Interviewer: The target is FMN reductase from Flavobacteriales, and the binder is an 81-residue minibinder. These are the two starting sequences.

Target: MKIIAFAGSNSSTSINKQLVIYASSLLNEDQIEILDLDDYTIPTFDIDIEKAQGFSDEVKRFYHKLVEANVLLISLAEHNACITAVFKSYMDWCSRINSKFLEGKKIFVMSTSPGGYGGKNSLEVGSKLITKLGGEILVDFSLPKFNDNFVEGRITNQELNEELVIKVNEFKNKL

Starting binder, the first parent sequence: GEEEEYRALRRKYKSKAKAEINKVLKKHGDLSPATLQEILALRVYYEIRFNNKVAEKFPGLDVAAIEDDDDDDDDDDDDDQ

A model of the two together, with the target as the first chain:
């Protein structure tokens, strides 16, 4: 079983990357690869670029990473009550190759933010997009007030951590 | 025995953590607060993975005793040199 985890952000300081790394550790699987969207050079999706040049090696490289996985853990950063432009653009490029490129994937979607809403708008929007692309979302999780509740690589609030553990166990049982 | 298998597993996970941390250091080159947080996240990740694997493979092993012995060796090297 091949598992890919990544944050829907290209920020090197991504709090969503920290969350998805922690959640991945709780899954206790040997074949987890953590991606960073910042490691890819992919322009904003543009139909004129696609027409002129097709799919770059970087687009294909990212696409094949996702397609080869059976399981995805995705933590969605929130910009202006929505998913990030970079996540949307990467999904756009992949969808041009295969509009159902997430078909057969079992997915744990999560979010966090510094505020009390924990990125729930991004979670809602991103979940609809992931489902449209063929993905099967088995569970989700939102971590409010990241700076208060996540310290040195872990969730420190007992109730929130127990919630995540329950979601991870639920996810494992549905795999 | 199990103690040697435990120590081998511990070395494996420390090596995995070190490899990933080195990639982060090469990518950023500097110990900014952001880079430190990424390194800490990786250390915690591999610590959790290791502890869970130990619980699965060695359920009756006295891990605390092994770690106390190995820490005492490190402390002896530091104390008198």
């Amino acid at each position: 079983m091949k598992i890919i985890a990544f944050a829907g952000s290209n920020s090197s300081t991504s709090i969503n990357k920290q969350l998805v790394i922690y959640a991945s550790s709780l899954l206790n699987e040997d074949q987890i690869e953590i991606l960073d969207l910042d490691d890819y050079t992919i322009p904003t999706f543009d139909i004129d670029i696609e027409k002129a040049q097709g799919f770059s090696d970087e687009v294909k490289r990212f696409y094949h990473k996702l397609v080869e996985a059976n399981v995805l853990l995705i933590s969605l950063a929130e910009h202006n009550a929505c998913i990030t432009a970079v996540f949307k653009s990467y999904m756009d490029w992949c969808s041009r190759i295969n509009s159902k490129f997430l078909e057969g994937k079992k997915i744990f979607v999560m979010s966090t933010s510094p505020g009390g809403y924990g990125g729930k708008n991004s979670l809602e929007v991103g979940s609809k997009l992931i489902t449209k692309l063929g993905g099967e979302i088995l569970v989700d999780f939102s971590l409010p007030k990241f700076n208060d509740n996540f310290v040195e690589g872990r969730i420190t609030n007992q109730e929130l951590n127990e919630e995540l553990v329950i979601k991870v166990n639920e996810f494992k049982n549905k795999l | 025995g199990e103690e040697e298998e435990y120590r081998a597993l511990r070395r494996k996970y420390k090596s995995k953590a070190k490899a990933e941390i080195n990639k982060v250091l090469k990518k950023h080159g500097d110990l900014s607060p952001a880079t430190l947080q990424e390194i800490l996240a990786l250390r915690v990740y591999y610590e959790i993975r290791f502890n869970n694997k130990v619980a699965e493979k060695f359920p009756g092993l006295d891990v605390a005793a092994i770690e106390d012995d190995d820490d005492d060796d490190d402390d002896d090297d530091d104390d008198d040199q």

Designer: Structures and outcomes alike are computed, not measured: whenever we call binding better or worse, we are reading a model's score for the predicted interface.

Interviewer: The first variant carries three mutations in the binder's second helix: p.Gln37Met, p.Leu40Lys and p.Tyr45Arg. How does it fare?

Designer: It is predicted to be strongly deleterious, so the parent sequence stays. In the parent, the binder's Tyr45 packs against target Ile21, Ser24, Ser25 and Ile34, Leu40 rests on target Glu152, and Gln37 only grazes target Gln18. The model cannot place the variant with confidence, so its new contacts are unreadable. A likely factor is the charge Arg45 would bring to a patch that includes two isoleucines, though the three mutations are not separated.

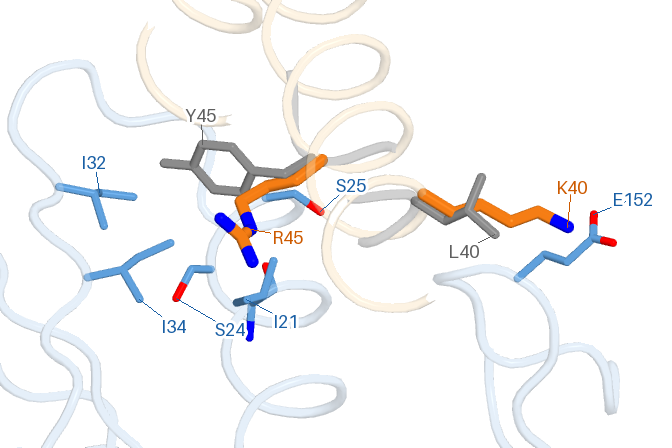
Binder mutations p.Tyr45Arg and p.Leu40Lys, laid onto the earlier design's pose, with the old side chains gray, the new ones orange and target residues Ile21, Ser24, Ser25, Ile32, Ile34 and Glu152 blue. These views use one predicted model apiece and draw its polar contacts as dashes; the text goes by what most predictions agree on, which may be fewer bonds.

Interviewer: The next variant pairs p.Gln37Ala with p.Val44Thr, both in helix 2. What does the prediction say?

Designer: This pair is predicted to be strongly beneficial, and it becomes the new parent sequence. Residue 37 touches target Gln18 only lightly, before and after. At 44, valine packs on target Gly153 and Arg154; threonine keeps that packing and adds a hydrogen bond from its side chain to the backbone of target Glu152. Threonine's polar group probably helps, since valine has nothing to offer that backbone, but the two mutations arrive together and neither can claim the gain.

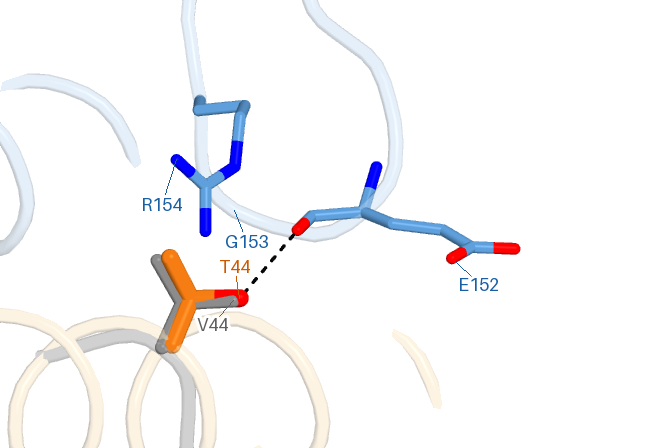
Binder mutation p.Val44Thr beside target residues Glu152, Gly153 and Arg154.

Interviewer: Now p.Lys12Glu in helix 1 is combined with p.Ala34Gly and p.Leu40Ala in helix 2. Does trimming those side chains matter?

Designer: The variant is predicted to be beneficial, and all three mutations are carried forward. The contacts don't explain why. Residue 12 has no steady contact with the target as lysine or as glutamate. Ala34 packs on target Thr13, while Gly34 just brushes Ser12 and Thr13. Ala40 still packs on target Glu152, as Leu40 does, so the smaller side chain is at least tolerated there.

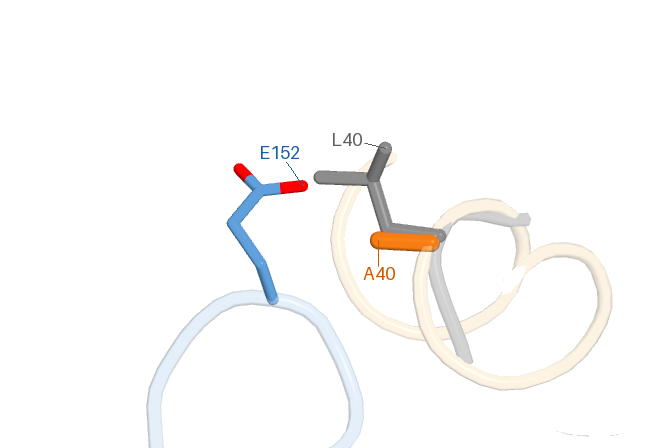
Binder mutation p.Leu40Ala beside target residue Glu152.

Interviewer: What about a single mutation, p.Lys57Leu, further along helix 2?

Designer: That one is predicted to be neutral, and the parent sequence keeps its lysine. Neither Lys57 nor Leu57 makes a steady contact with the target. Swapping a charged side chain for a greasy one probably matters little where no target residue is near enough to respond.

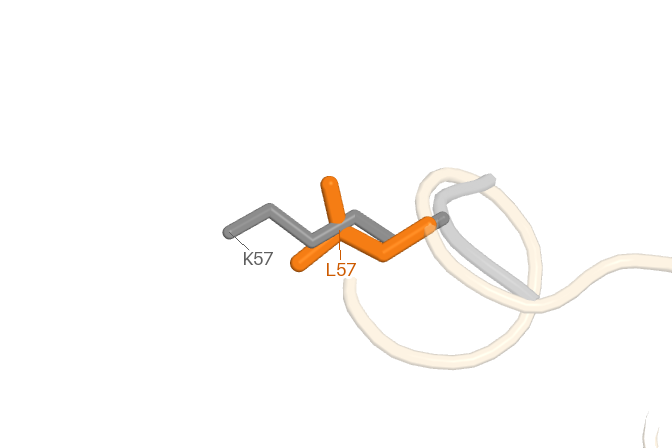
Binder mutation p.Lys57Leu, with no target residue close enough to be drawn.

Interviewer: Two histidines come next, p.Ala41His and p.Arg49His, both on helix 2. Where does that leave the design?

Designer: Far behind: the variant is predicted to be strongly deleterious, and the parent sequence is kept. Ala41 packs on target Gln18 and Ile21. Arg49 packs on target Ser25, forms a salt bridge with Asp30, and hydrogen-bonds through its side chain to the backbone of Glu29. With the histidines, the model settles on no reliable placement. Histidine is a weaker partner for an acidic residue than arginine, which may contribute, but the bulkier residue at 41 is equally under suspicion.

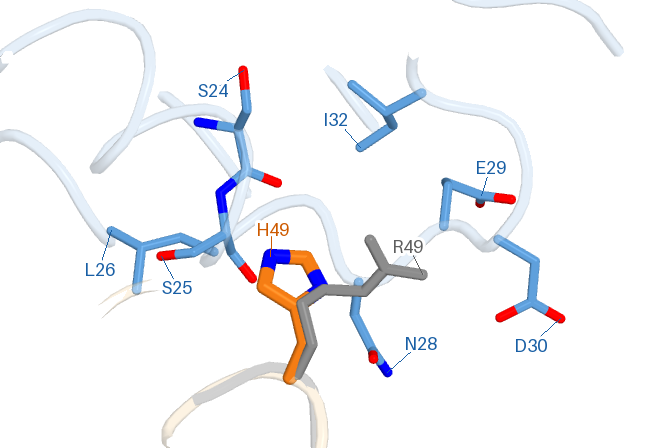
Binder mutation p.Arg49His, laid onto the earlier design's pose, near target residues Ser24, Ser25, Leu26, Asn28, Glu29, Asp30 and Ile32.

Interviewer: Residue 45 changes again, this time to a small hydrophobic one: p.Tyr45Val, together with p.Tyr13His in helix 1. Is valine a fair substitute?

Designer: Not in this combination, which is predicted to be strongly deleterious; the parent sequence stands. Tyr45 covers target Ile21, Ser24, Ser25 and Ile34, whereas Tyr13 only skims target Asp30. The variant's pose is too uncertain to show what replaces those contacts. Valine is hydrophobic but much smaller than tyrosine, so it probably cannot cover the same patch. The histidine at 13 may also play a part.

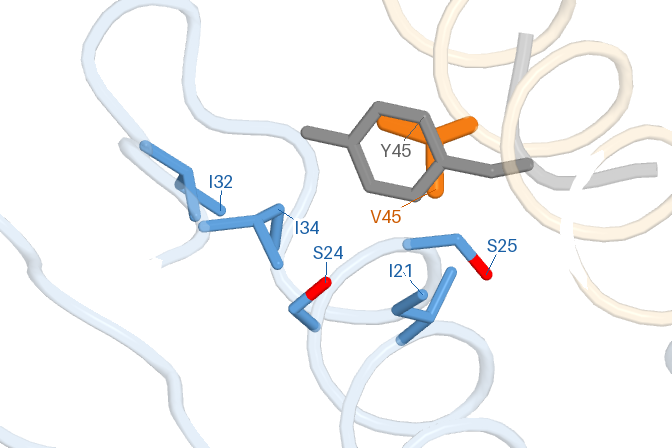
Binder mutation p.Tyr45Val near target residues Ile21, Ser24, Ser25, Ile32 and Ile34.

Interviewer: And if p.Tyr45Arg returns, now alongside p.Lys27Arg in helix 1?

Designer: Once more the variant is predicted to be strongly deleterious, and nothing is carried forward. Lys27 makes salt bridges with target Asp36, Asp38 and Asp39, and Tyr45 holds its usual packing. Neither replacement can be followed, because the modelled complex is not dependable. Arg27 at least keeps the positive charge those aspartates favor, so the loss of the aromatic ring at 45 looks the likelier problem, without being proven.

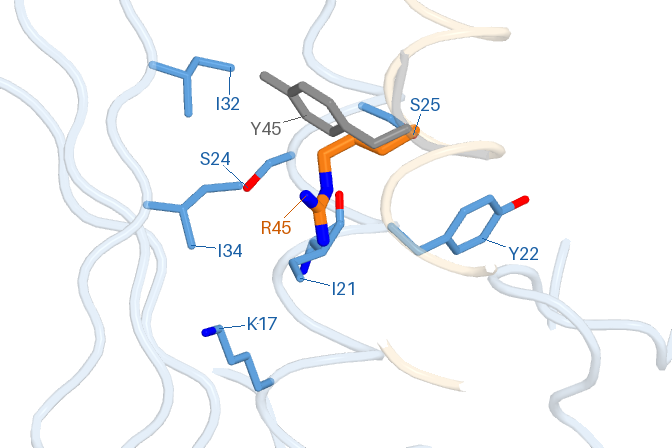
Binder mutation p.Tyr45Arg, laid onto the earlier design's pose, near target residues Lys17, Ile21, Tyr22, Ser24, Ser25, Ile32 and Ile34.

Interviewer: Then p.Lys27Arg appears without a change at 45, but with p.Glu38Tyr and p.Ala40Glu in helix 2. Does that variant hold up?

Designer: It is predicted to be deleterious, though less severely than the previous one, and the parent sequence remains. Arg27 keeps all three salt bridges to target Asp36, Asp38 and Asp39. Glu38 pairs with target Lys17 but sits close to the like-charged Asp36; Tyr38 hydrogen-bonds to Lys17 and packs on it and on Ile21. Glu40 still packs on target Glu152, now with two negative charges close together. That repulsion is a plausible cost, as yet untested on its own. The binder's Ala41 also loses its packing on Ile21.

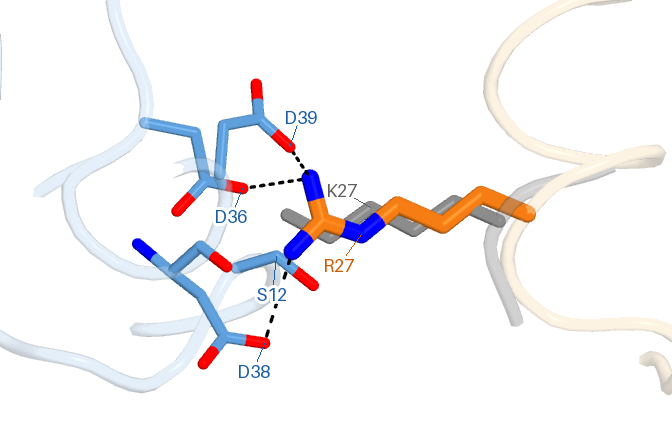
Binder mutation p.Lys27Arg near target residues Ser12, Asp36, Asp38 and Asp39.

Interviewer: What if the aromatic ring at 45 is kept, with p.Tyr45Phe, while p.Arg49Pro changes its neighbor one turn along?

Designer: The pair is predicted to be strongly deleterious, so both are dropped. Phe45 retains every packing contact of Tyr45 and adds target Ile32. Pro49, by contrast, just grazes target Ser25 and Asn28, giving up the salt bridge with Asp30 and the hydrogen bond to Glu29's backbone. Thr44 also trades its hydrogen bond to the backbone of Glu152 for one to Arg154. The contacts point toward the missing charge at 49, but phenylalanine is not tested alone.

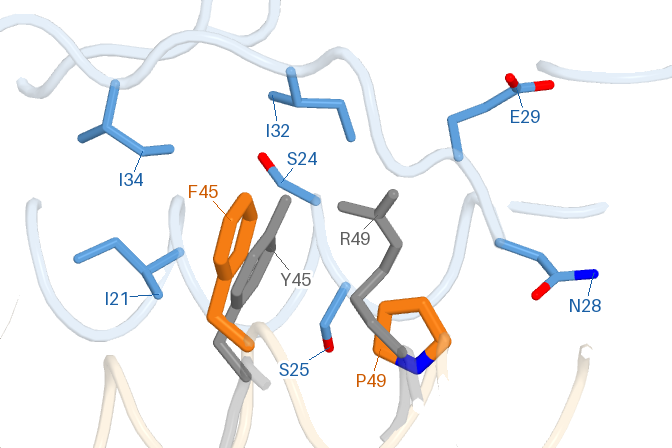
Binder mutations p.Tyr45Phe and p.Arg49Pro near target residues Ile21, Ser24, Ser25, Asn28, Glu29, Ile32 and Ile34.

Interviewer: Next, p.Arg49Glu reverses that charge, joined by p.Glu38Thr and p.Leu42Val, all in helix 2. What happens?

Designer: This variant is predicted to be strongly deleterious, and the parent sequence is unchanged. It puts at risk Arg49's salt bridge with target Asp30 and Glu38's with target Lys17; Leu42 has only a faint touch on Ile21 to lose. No trustworthy pose shows the new arrangement. A glutamate at 49 would probably be repelled by target Glu29 and Asp30, but the variant doesn't isolate that effect.

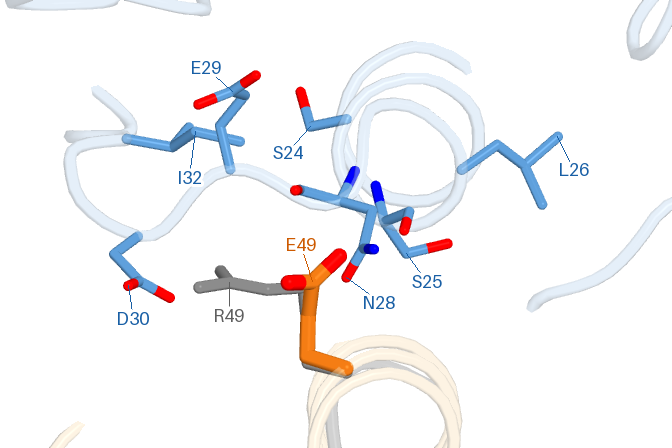
Binder mutation p.Arg49Glu, laid onto the earlier design's pose, near target residues Ser24, Ser25, Leu26, Asn28, Glu29, Asp30 and Ile32.

Interviewer: Here p.Lys27Ser removes the charge in helix 1, with p.Leu42Val and p.Ile48Leu in helix 2. Can the interface do without that lysine?

Designer: The prediction suggests not: the combination is predicted to be strongly deleterious, and the parent sequence stays. Ser27 makes no steady contact, so the salt bridges to target Asp36, Asp38 and Asp39 are gone. Leu48 packs on target Tyr22 and Ser25 just as Ile48 does, and residue 42 goes from a slight touch on Ile21 to none. Losing the positive charge beside three aspartates is the most visible change, and probably the costly one.

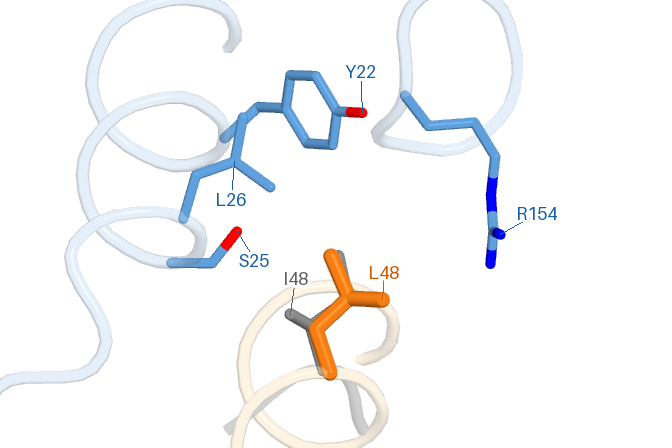
Binder mutation p.Ile48Leu near target residues Tyr22, Ser25, Leu26 and Arg154.

Interviewer: Now a single mutation, p.Glu38Leu, which gives up a salt bridge. Is that a bad trade?

Designer: It is predicted to be beneficial, and Leu38 joins the parent sequence. Because it stands alone, the gain belongs to this mutation. Glu38 packs on and pairs with target Lys17 but lies near the like-charged Asp36; Leu38 keeps the packing on Lys17 and drops the charge. Relief from that repulsion may outweigh the lost salt bridge. Elsewhere, Lys27 gains a hydrogen bond to target Ser12, and Arg49 exchanges its salt bridge with Asp30 for a further hydrogen bond, to the backbone of Leu27.

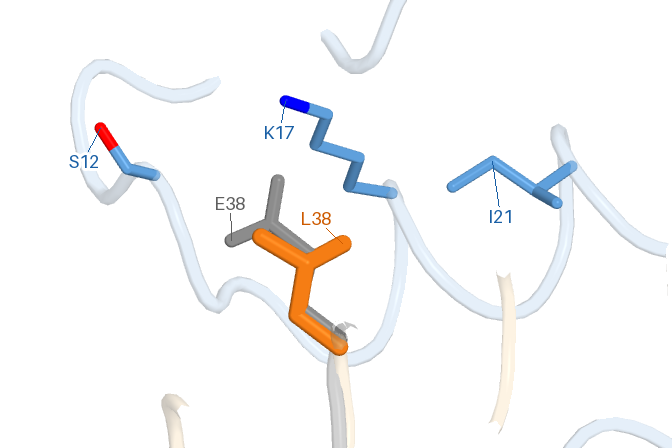
Binder mutation p.Glu38Leu near target residues Ser12, Lys17 and Ile21.

Interviewer: Would a neutral but polar residue do as well there? This variant has p.Leu38Gln with p.Lys53Glu, also in helix 2.

Designer: Together they are predicted to be deleterious, so Leu38 and Lys53 both remain. Gln38 only lightly touches target Ser12, Thr13 and Lys17, where Leu38 packs on Lys17. Lys53 forms a salt bridge with target Asp30, and Glu53 makes no steady contact. Some new hydrogen bonds appear, including one from Arg49 to target Asn28, yet they don't rescue the variant. Placing a negative charge at 53, toward an aspartate, is a reasonable suspect, but the blame may be shared.

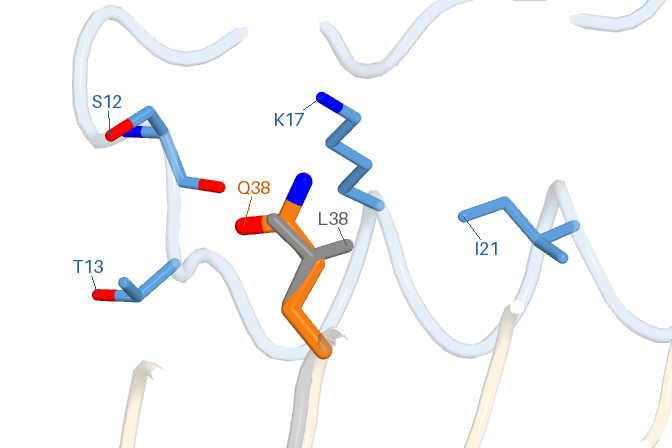
Binder mutation p.Leu38Gln near target residues Ser12, Thr13, Lys17 and Ile21.

Interviewer: What do p.Tyr45Pro and p.Glu47Lys do, side by side in helix 2?

Designer: They are predicted to be strongly deleterious, and the parent sequence is retained. Pro45 packs on target Ile21 and Ser25 but no longer reaches Ser24 or Ile34. Lys47 loses Glu47's salt bridge with target Arg154, as expected when two positive charges face each other. Arg49 also loses its hydrogen bonds to the backbones of Leu27 and Glu29. Both mutations remove contacts, so the damage can't be divided between them.

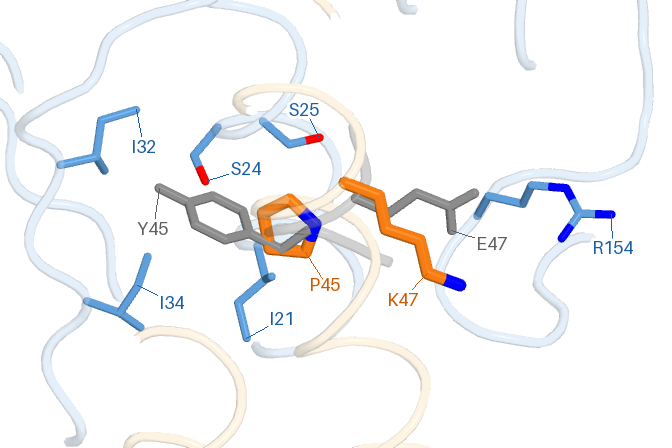
Binder mutations p.Tyr45Pro and p.Glu47Lys near target residues Ile21, Ser24, Ser25, Ile32, Ile34 and Arg154.

Interviewer: And p.Leu38Phe, a larger hydrophobic residue, combined with p.Lys27Leu in helix 1?

Designer: The variant is predicted to be strongly deleterious, and neither mutation is kept. Phe38 actually gains contacts, packing on target Thr13, Lys17, Gln18 and Ile21, where Leu38 packs on Lys17 alone. Leu27, however, makes no steady contact, losing the hydrogen bond to Ser12 and the salt bridges to Asp36, Asp38 and Asp39. An uncharged side chain cannot answer those aspartates, which probably outweighs the added packing at 38.

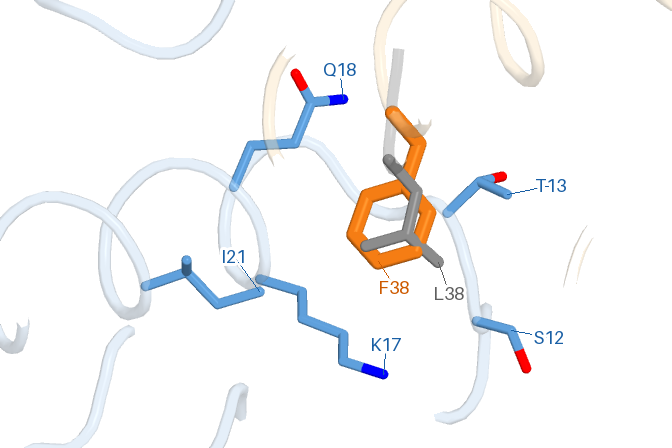
Binder mutation p.Leu38Phe near target residues Ser12, Thr13, Lys17, Gln18 and Ile21.

Interviewer: So which sequence is the overall best?

Designer: The parent sequence that gained Leu38. Compared with the starting binder, it is predicted to be strongly beneficial, with a confidently modelled interface.

Final binder: GEEEEYRALRREYKSKAKAEINKVLKKHGDLSPGTLALIAALRTYYEIRFNNKVAEKFPGLDVAAIEDDDDDDDDDDDDDQ

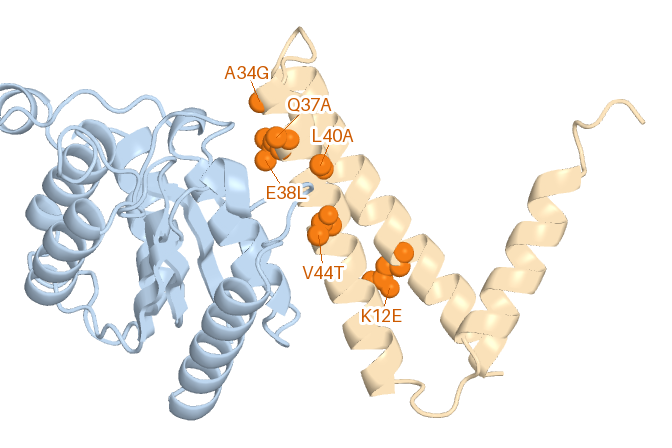
The whole final complex, with the target pale blue, the binder pale orange and the side chains that differ from the start shown as orange spheres.

Interviewer: What, then, does this target want from a binder?

Designer: The predictions favor a helix with an aromatic residue at its center and charges matched around it. At 45, tyrosine covers target Ile21, Ser24, Ser25 and Ile34; every variant that replaces it falls far behind, though always with another mutation present, and phenylalanine keeps the contacts. At 27, a positive charge faces Asp36, Asp38 and Asp39. Serine and leucine lose those salt bridges in failing combinations, while arginine preserves them but never appears alone.

At 49, arginine serves target Ser25 and the loop backbone at Leu27 and Glu29; histidine, proline and glutamate all occur in strongly disfavored variants. Lys53 suits Asp30, and Glu47 suits Arg154. Position 38 favors leucine over glutamate, the clearest single result. Near Glu152, a small alanine at 40 and a threonine at 44 both belong to improved designs, with their separate shares unknown.

What to avoid is negative charge facing the target's acidic residues, positive charge facing Arg154, and anything that sacrifices the contacts of Tyr45, Lys27 or Arg49. Extra packing elsewhere doesn't appear to make up for those.